Interviewer: The target is a winged helix-turn-helix transcriptional regulator from Leuconostoc: MIEETVEVHCNAYQVLKILKPKWTTDILVQILQNNTHFGTLLRSLPDINPRSLAIRLRFLEEQGILIRTKKNVNPPQFTYQLTKKGENMRPIFNAMNQWFDENI

The starting minibinder is: SLVITTPNGDRYTLELLEVENNGDLKFRATNIDDPDDVHKVTFIFLNADEDDEDDEDGPSEVMTYVKGPDGTDAEVALDLPDEILKALKQLLNQ

The two are predicted to dock like this:
């Protein structure tokens, strides 16, 4: 008898789908390291253009991973903060880094 | 010519520099009262009608990216008047 516990559930694949678009993981890593301004993100990611960065940031907002906030300066500027959902991805990246360090 | 007003009341004239193939609009913004106060401004239309809805007035988000002469840059919050938005959208449709 094959138990149903052998059935593969690909919930991890759904998380990987969020990370799949180009630049998405790179952007998340920068924000996890407290790089939260559009300009500094753009400079930290060579070869990305402003449109691609904007599209990816809006995608991460739509996923509930980031929240876009207005900084009270003149003129007002936007910054990007991790939500609780976004912060919960930190252990995932730490585990992937540990796997890499142990196996690559 | 197009003129924008910042929240602190500064007024800038916009000179079109480039319409990029991806639809980004690049301008030089020069302060009317200070010709040495010059910025490069990119307007990026983040179109919400990717899903092909029949909303002809579908929401358009415009991201404003400003680069100063010292290399500093930011995504700025500007509320663009309807006349400015219409002019920008007309450039996109050429």
């Amino acid at each position: 008898m094959i138990e149903e516990t052998v059935e593969v559930h690909c919930n991890a694949y759904q998380v990987l789908k969020i990370l799949k678009p180009k630049w998405t993981t790179d952007i998340l890593v920068q924000i996890l390291q407290n790089n939260t301004h559009f300009g500094t993100l753009l400079r930290s990611l060579p070869d990305i253009n402003p449109r691609s960065l904007a599209i990816r940031l809006r995608f991460l907002e739509e996923q509930g991973i980031l929240i876009r906030t207005k900084k009270n300066v003149n003129p007002p500027q936007f910054t990007y903060q991790l939500t609780k959902k976004g912060e919960n991805m930190r252990p995932i990246f730490n585990a992937m880094n540990q796997w890499f360090d142990e196996n690559i | 010519s197009l003129v924008i007003t910042t929240p602190n009341g500064d007024r800038y004239t916009l000179e079109l520099l480039e319409v990029e193939n991806n639809g980004d609009l690049k301008f030089r913004a020069t302060n009317i009262d200070d010709p040495d106060d010059v910025h490069k401004v990119t307007f990026i239309f983040l179109n919400a009608d990717e899903d092909d809805e029949d909303d002809e007035d579908g929401p358009s988000e415009v991201m404003t990216y400003v680069k100063g002469p010292d290399g500093t840059d930011a995504e700025v919050a500007l509320d663009l008047p309807d006349e400015i938005l219409k002019a920008l959208k007309q450039l996109l449709n050429q």

Designer: Every structure and binding outcome here is computed, not measured.

Interviewer: What does I44->Y + E75->Y do?

Designer: Binder I44 rests against target P50 and R51. Binder E75 touches target F38, forms a salt bridge with R68, and hydrogen-bonds to Y80 and the F78 backbone. Predicted affinity falls sharply, and no reliable pose emerges. Lost charge pairing or crowding by either ring could be responsible.

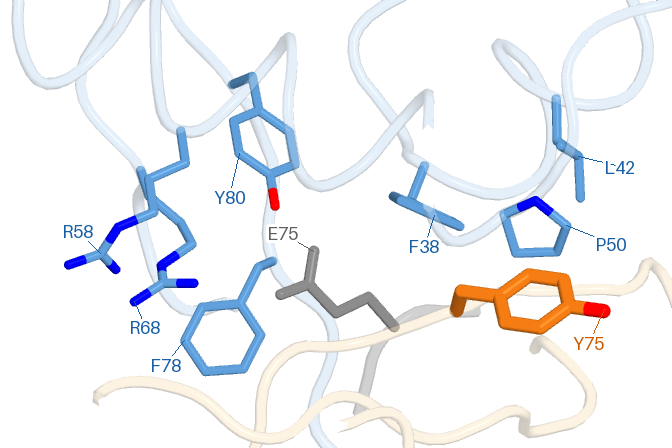
Binder E75->Y (old side chain gray, new orange) is shown with target F38, R68, F78 and Y80 (blue). Here and below, any dashes link polar atoms that lie close in one sampled model; the text goes by what most predictions agree on, which may be fewer bonds.

Interviewer: And F45->E + E75->T?

Designer: This replaces E75 along with binder F45, whose backbone hydrogen-bonds to target R51. The variant scores far below the start, with no dependable placement. Threonine cannot keep the salt bridge, though losing the phenylalanine may also unsettle the binder's strand.

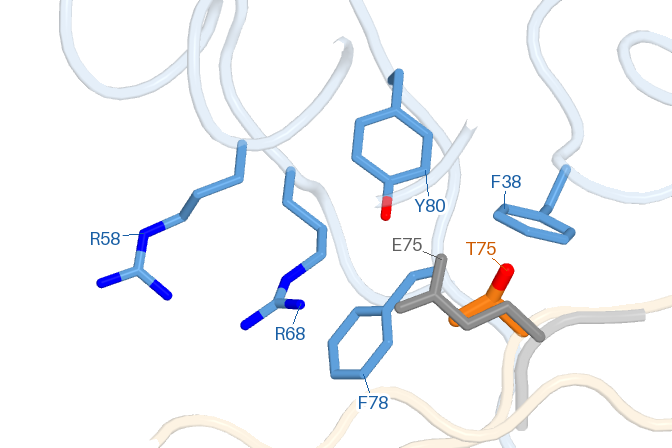
Binder E75->T is shown with target R68, F78 and Y80.

Interviewer: What about D24->W + A74->Y?

Designer: Binder D24 pairs with the charge of target R51, and binder A74 touches target Q77. The change is predicted to be very damaging. Tryptophan meets target N49, P50 and R51, and tyrosine keeps Q77. Binder T72 gains contacts while N22, M63 and Y65 lose some, suggesting that the added bulk shifts the fit.

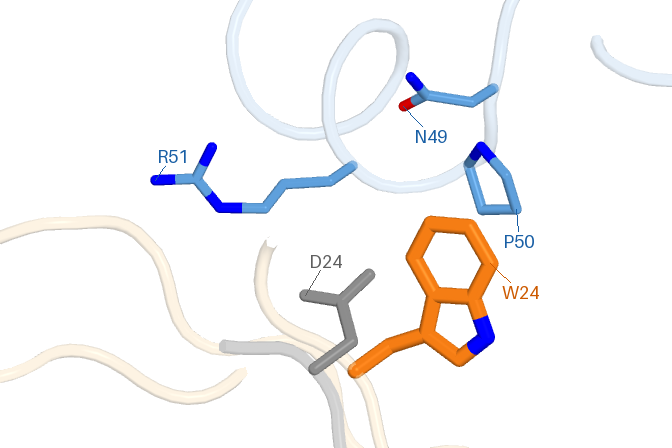
Binder D24->W is shown with target N49, P50 and R51.

Interviewer: How does F45->I + M63->E fare?

Designer: Alongside F45, this changes binder M63, which lies against target F38 and A54. Predicted affinity is much lower, and the pose is uncertain. A charge probably suits that nonpolar patch poorly, but the two mutations are not separated.

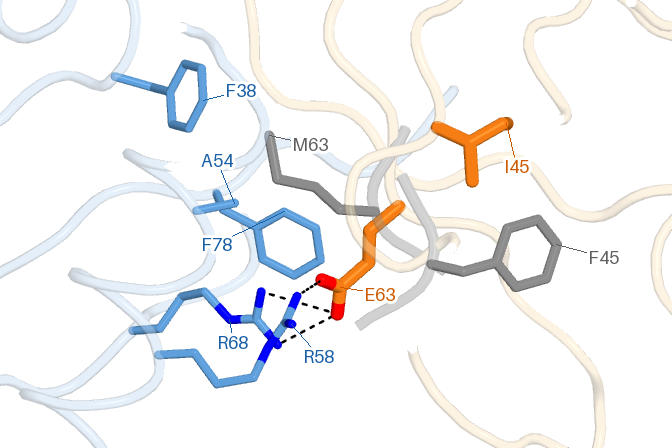
Binder M63->E and F45->I appear with target F38, A54 and R58.

Interviewer: And N22->K + I44->Q?

Designer: Both original residues touch target R51, and the isoleucine also meets P50. The pair is predicted to diminish binding greatly, leaving no trustworthy pose. Lysine may repel the arginine, while glutamine may weaken nonpolar packing.

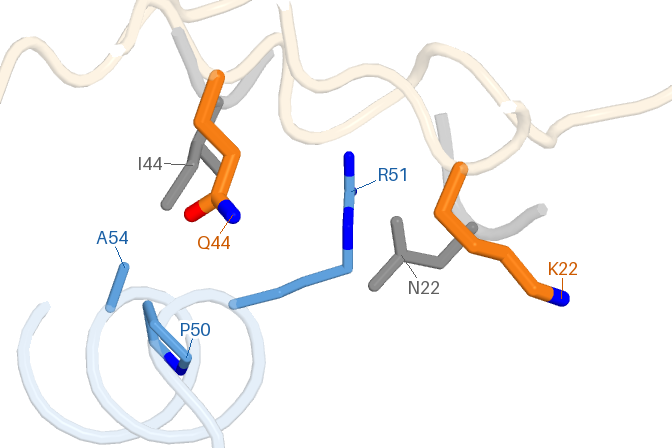
Binder I44->Q and N22->K appear with target P50, R51 and A54.

Interviewer: What happens with F45->N + E61->L?

Designer: Binder E61 forms a salt bridge with target R58, while binder F45 has its backbone bond to target R51. Predicted affinity falls steeply, and the complex cannot be placed reliably. Leucine cannot pair with a charge, and replacing F45 may again contribute.

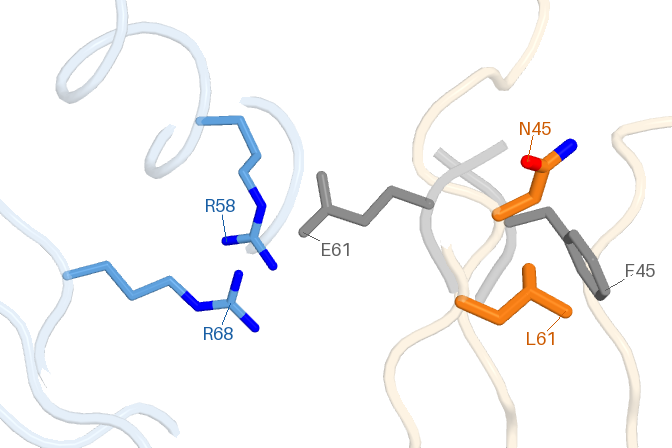
Binder E61->L and F45->N are laid onto the earlier pose, with target R58 and R68.

Interviewer: What about E75->V + A77->V?

Designer: Binder E75 holds target R68 and Y80, and binder A77 touches target K70, P76 and F78. This scores far below the start. Both valines keep their backbone hydrogen bonds, but the links to target R68 and Y80 vanish, as does binder D73's salt bridge to target R43. Backbone pairing alone seems insufficient.

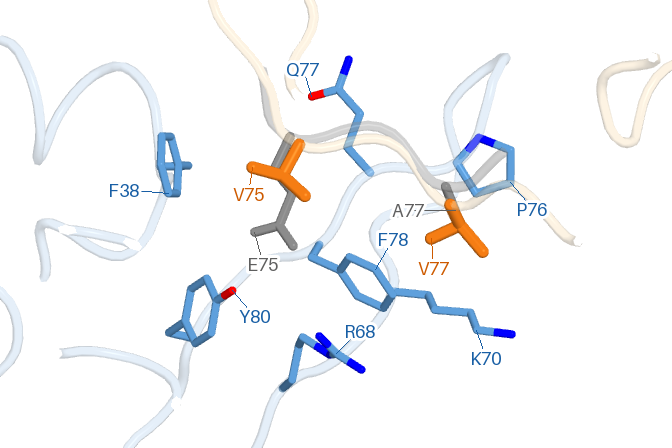
Binder E75->V and A77->V appear with target R68, K70, F78 and Y80.

Interviewer: And D24->I + L46->I?

Designer: Binder D24 has its salt bridge to target R51, and binder L46 touches target A54. Predicted affinity rises, making this the working design. Binder I24 lies against target P50 and R51, while binder I46 reaches target A54, I55 and R58. Binder I44 also gains target F38. Compact nonpolar packing apparently outweighs the lost salt bridge, though neither mutation can be credited alone.

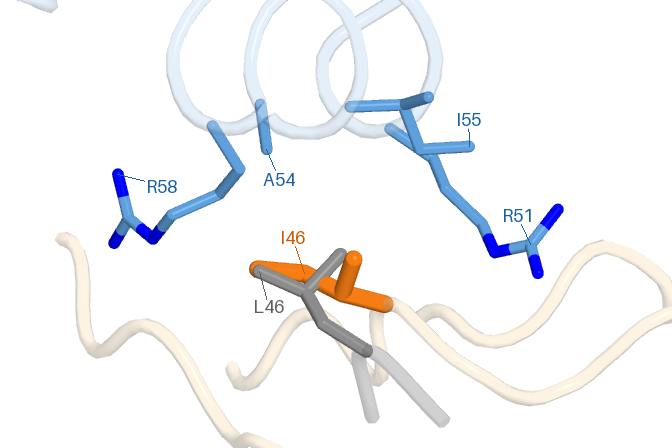
Binder L46->I is shown with target A54, I55 and R58.

Interviewer: What does N21->E + E53->V do?

Designer: Neither of these binder loop residues touches the target consistently. The variant scores below the working design. Binder V53 grazes target R51 and binder N22 settles against it, but these contacts do not explain the decline.

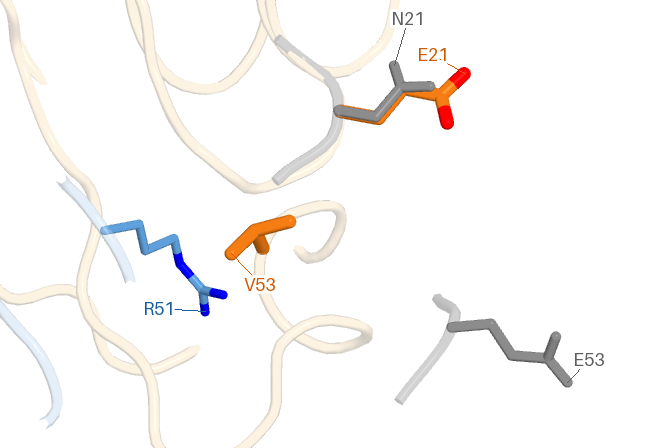
Binder E53->V and N21->E appear with target R51, the old binder laid onto the new pose.

Interviewer: How about A77->D + K86->D?

Designer: Binder A77 touches target F78 and pairs backbones with P76. K86, on the binder's helix, has no lasting target contact. Predicted affinity is about the same, so neither mutation is kept. Binder D77 adds a salt bridge to target K70, and binder L78 meets target P75. The cost of pulling water off the charges may cancel the gain.

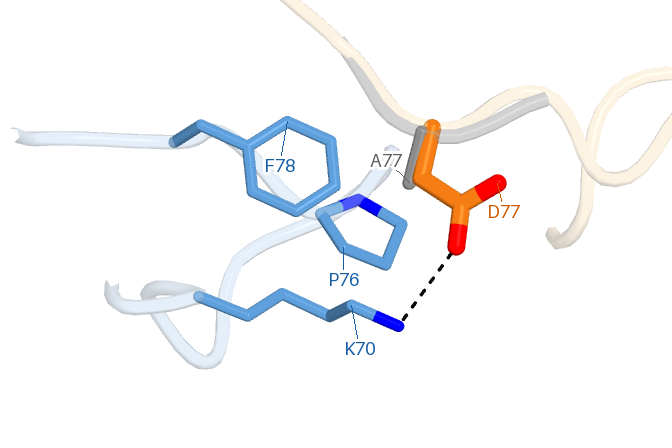
Binder A77->D is shown with target K70, P76 and F78.

Interviewer: And P7->R + N22->M?

Designer: In the working design, binder P7 touches target P75, and binder N22 makes a backbone hydrogen bond to target R51. Predicted affinity is lower. Methionine keeps that bond, while the new arginine meets target P76. Losing proline's rigidity might loosen its loop, but either mutation could be at fault.

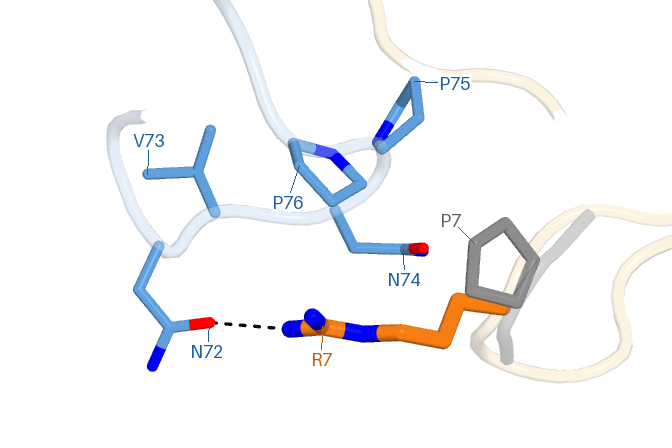
Binder P7->R is shown with target N74, P75 and P76.

Interviewer: What about N22->P + D55->E?

Designer: Binder N22 has that backbone bond, and binder D55 sits in a loop with no regular target partner. The pair is predicted to boost binding and is carried into the working design. Binder P22 rests against target R51 in place of the bond, while binder E55 stays unengaged. Proline may steady the loop, although its effect is not isolated.

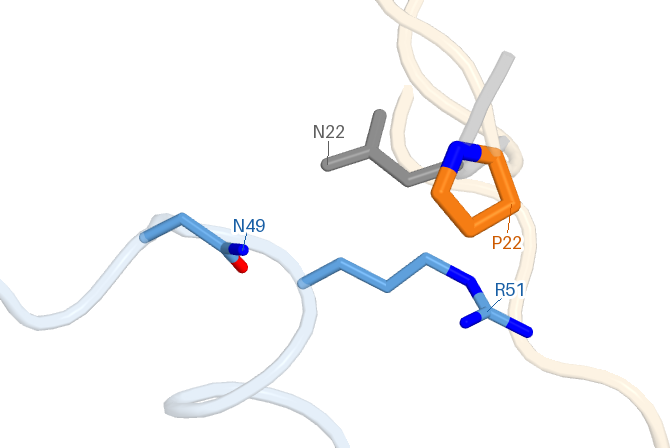
Binder N22->P is shown with target N49 and R51.

Interviewer: How does E53->V + A77->D fare?

Designer: Binder E53 has no stable contact, and binder A77 still meets target P76 and F78. This scores about level with the working design, which stays. Valine finds no partner, and the aspartate's bridge to target K70 again brings no evident benefit.

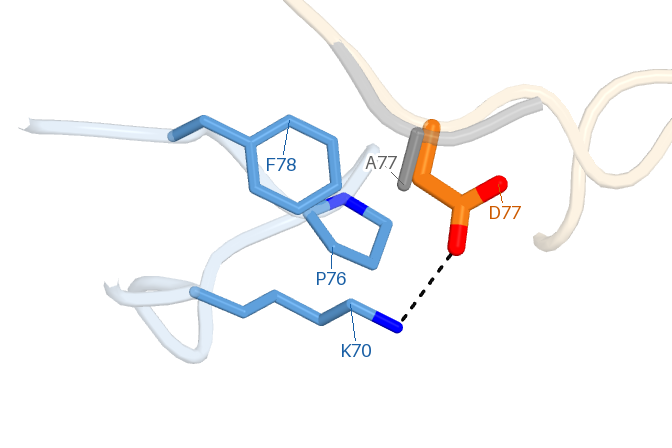
Binder A77->D appears beside target K70, P76 and F78.

Interviewer: And D51->E + A77->D?

Designer: The same alanine changes along with binder D51, a loop residue without a steady target partner. The pair is predicted to be tolerated, with no gain, and is not adopted. The bridge to target K70 returns, while the longer glutamate still holds nothing on the target.

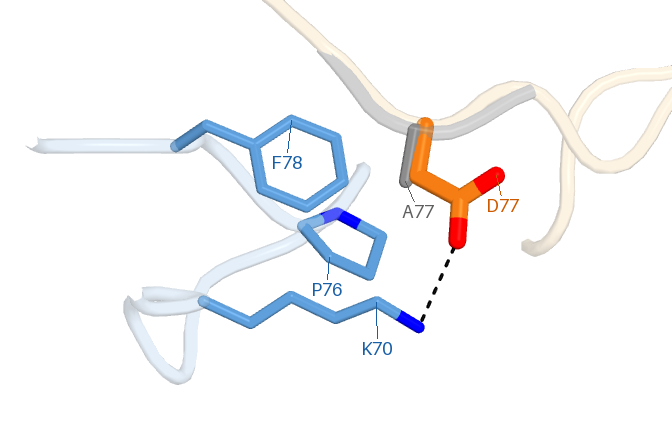
Target K70, P76 and F78 are drawn around binder A77->D.

Interviewer: What happens with N21->E + M63->V?

Designer: Binder N21 makes no persistent contact, whereas binder M63 spans target F38 and A54. Predicted affinity falls. Valine reaches only A54, though binder I46 gains target I55 and binder E75 gains target F38. Valine may be too short, but N21->E also appears in an earlier lower-scoring variant and could share the blame.

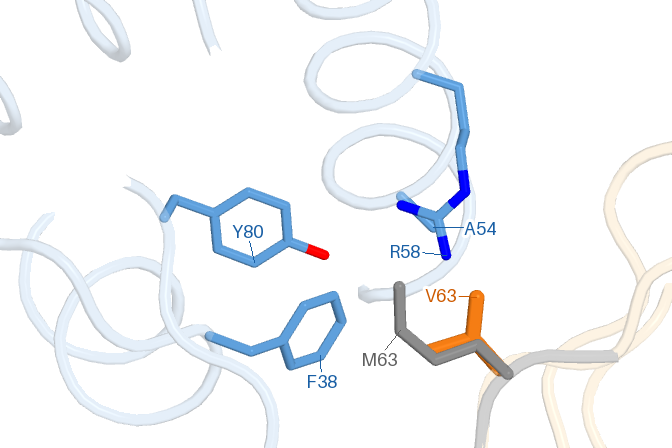
Binder M63->V is shown with target F38 and A54.

Interviewer: What about E50->Q + A77->D?

Designer: Binder E50 lies in a loop without lasting target contact, and the alanine sits against target P76 and F78. Predicted affinity is essentially unchanged, so the working design stands. Aspartate bridges to target K70 and glutamine stays free of the target, so that loop charge seems unimportant.

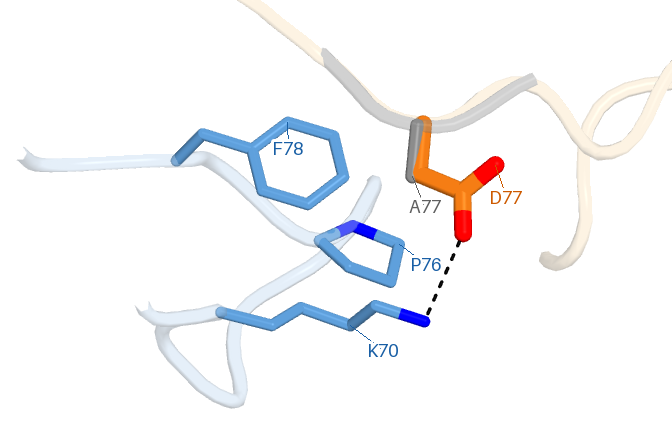
Binder A77->D is drawn with target K70, P76 and F78.

Interviewer: And T5->E + A77->D?

Designer: T5, in the binder's first strand, has no consistent target contact, and A77 has the same partners as before. The variant scores about even and is not kept. Glutamate adds no contact, and the recurring bridge to target K70 again looks neutral.

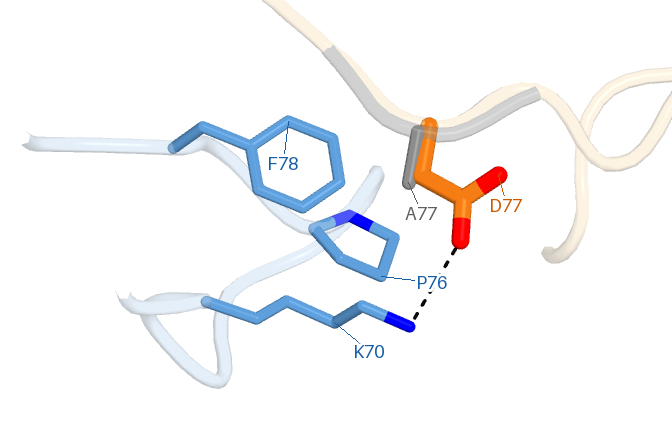
Binder A77->D is seen alongside target K70, P76 and F78.

Interviewer: Which design is best overall?

Designer: The one carrying N22->P + D24->I + L46->I + D55->E. Its predicted affinity is higher than the start's, and its interface is modelled with confidence: SLVITTPNGDRYTLELLEVENPGILKFRATNIDDPDDVHKVTFIFINADEDDEDEEDGPSEVMTYVKGPDGTDAEVALDLPDEILKALKQLLNQ

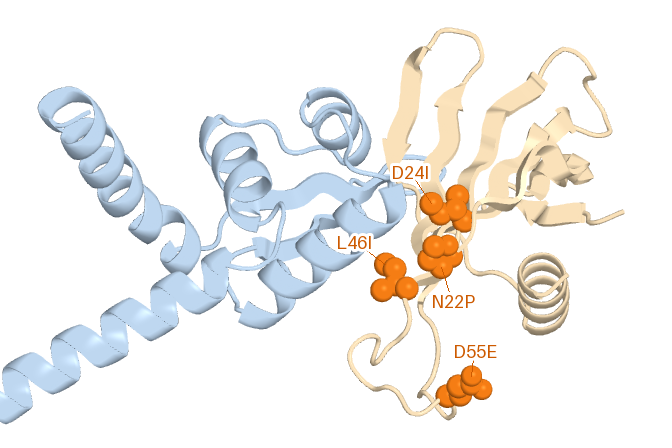
The final complex shows the target in pale blue and the binder in pale orange, with changed side chains as orange spheres.

Interviewer: What does this target want from a binder?

Designer: The predictions favor moderately sized nonpolar side chains against the target's helices. That means isoleucine at binder 24 and 44 against target P50 and R51, proline at binder 22 beside R51, isoleucine at binder 46 on target A54, and methionine at binder 63 reaching target F38. Binder Y65 adds a ring against target F38, G39 and L42.

Around that patch, they favor keeping acids opposite arginines: binder E61, D73 and E75 pair with target R58, R43 and R68, respectively. Binder E75 and A77 also pair backbones with target F78 and P76, and alanine suffices at 77.

They disfavor replacing binder E75 or F45, adding large rings at 24, 44 or 74, and putting polar groups at 44 or 63, although all of this rests on paired mutations. An extra salt bridge to target K70 brings no predicted advantage.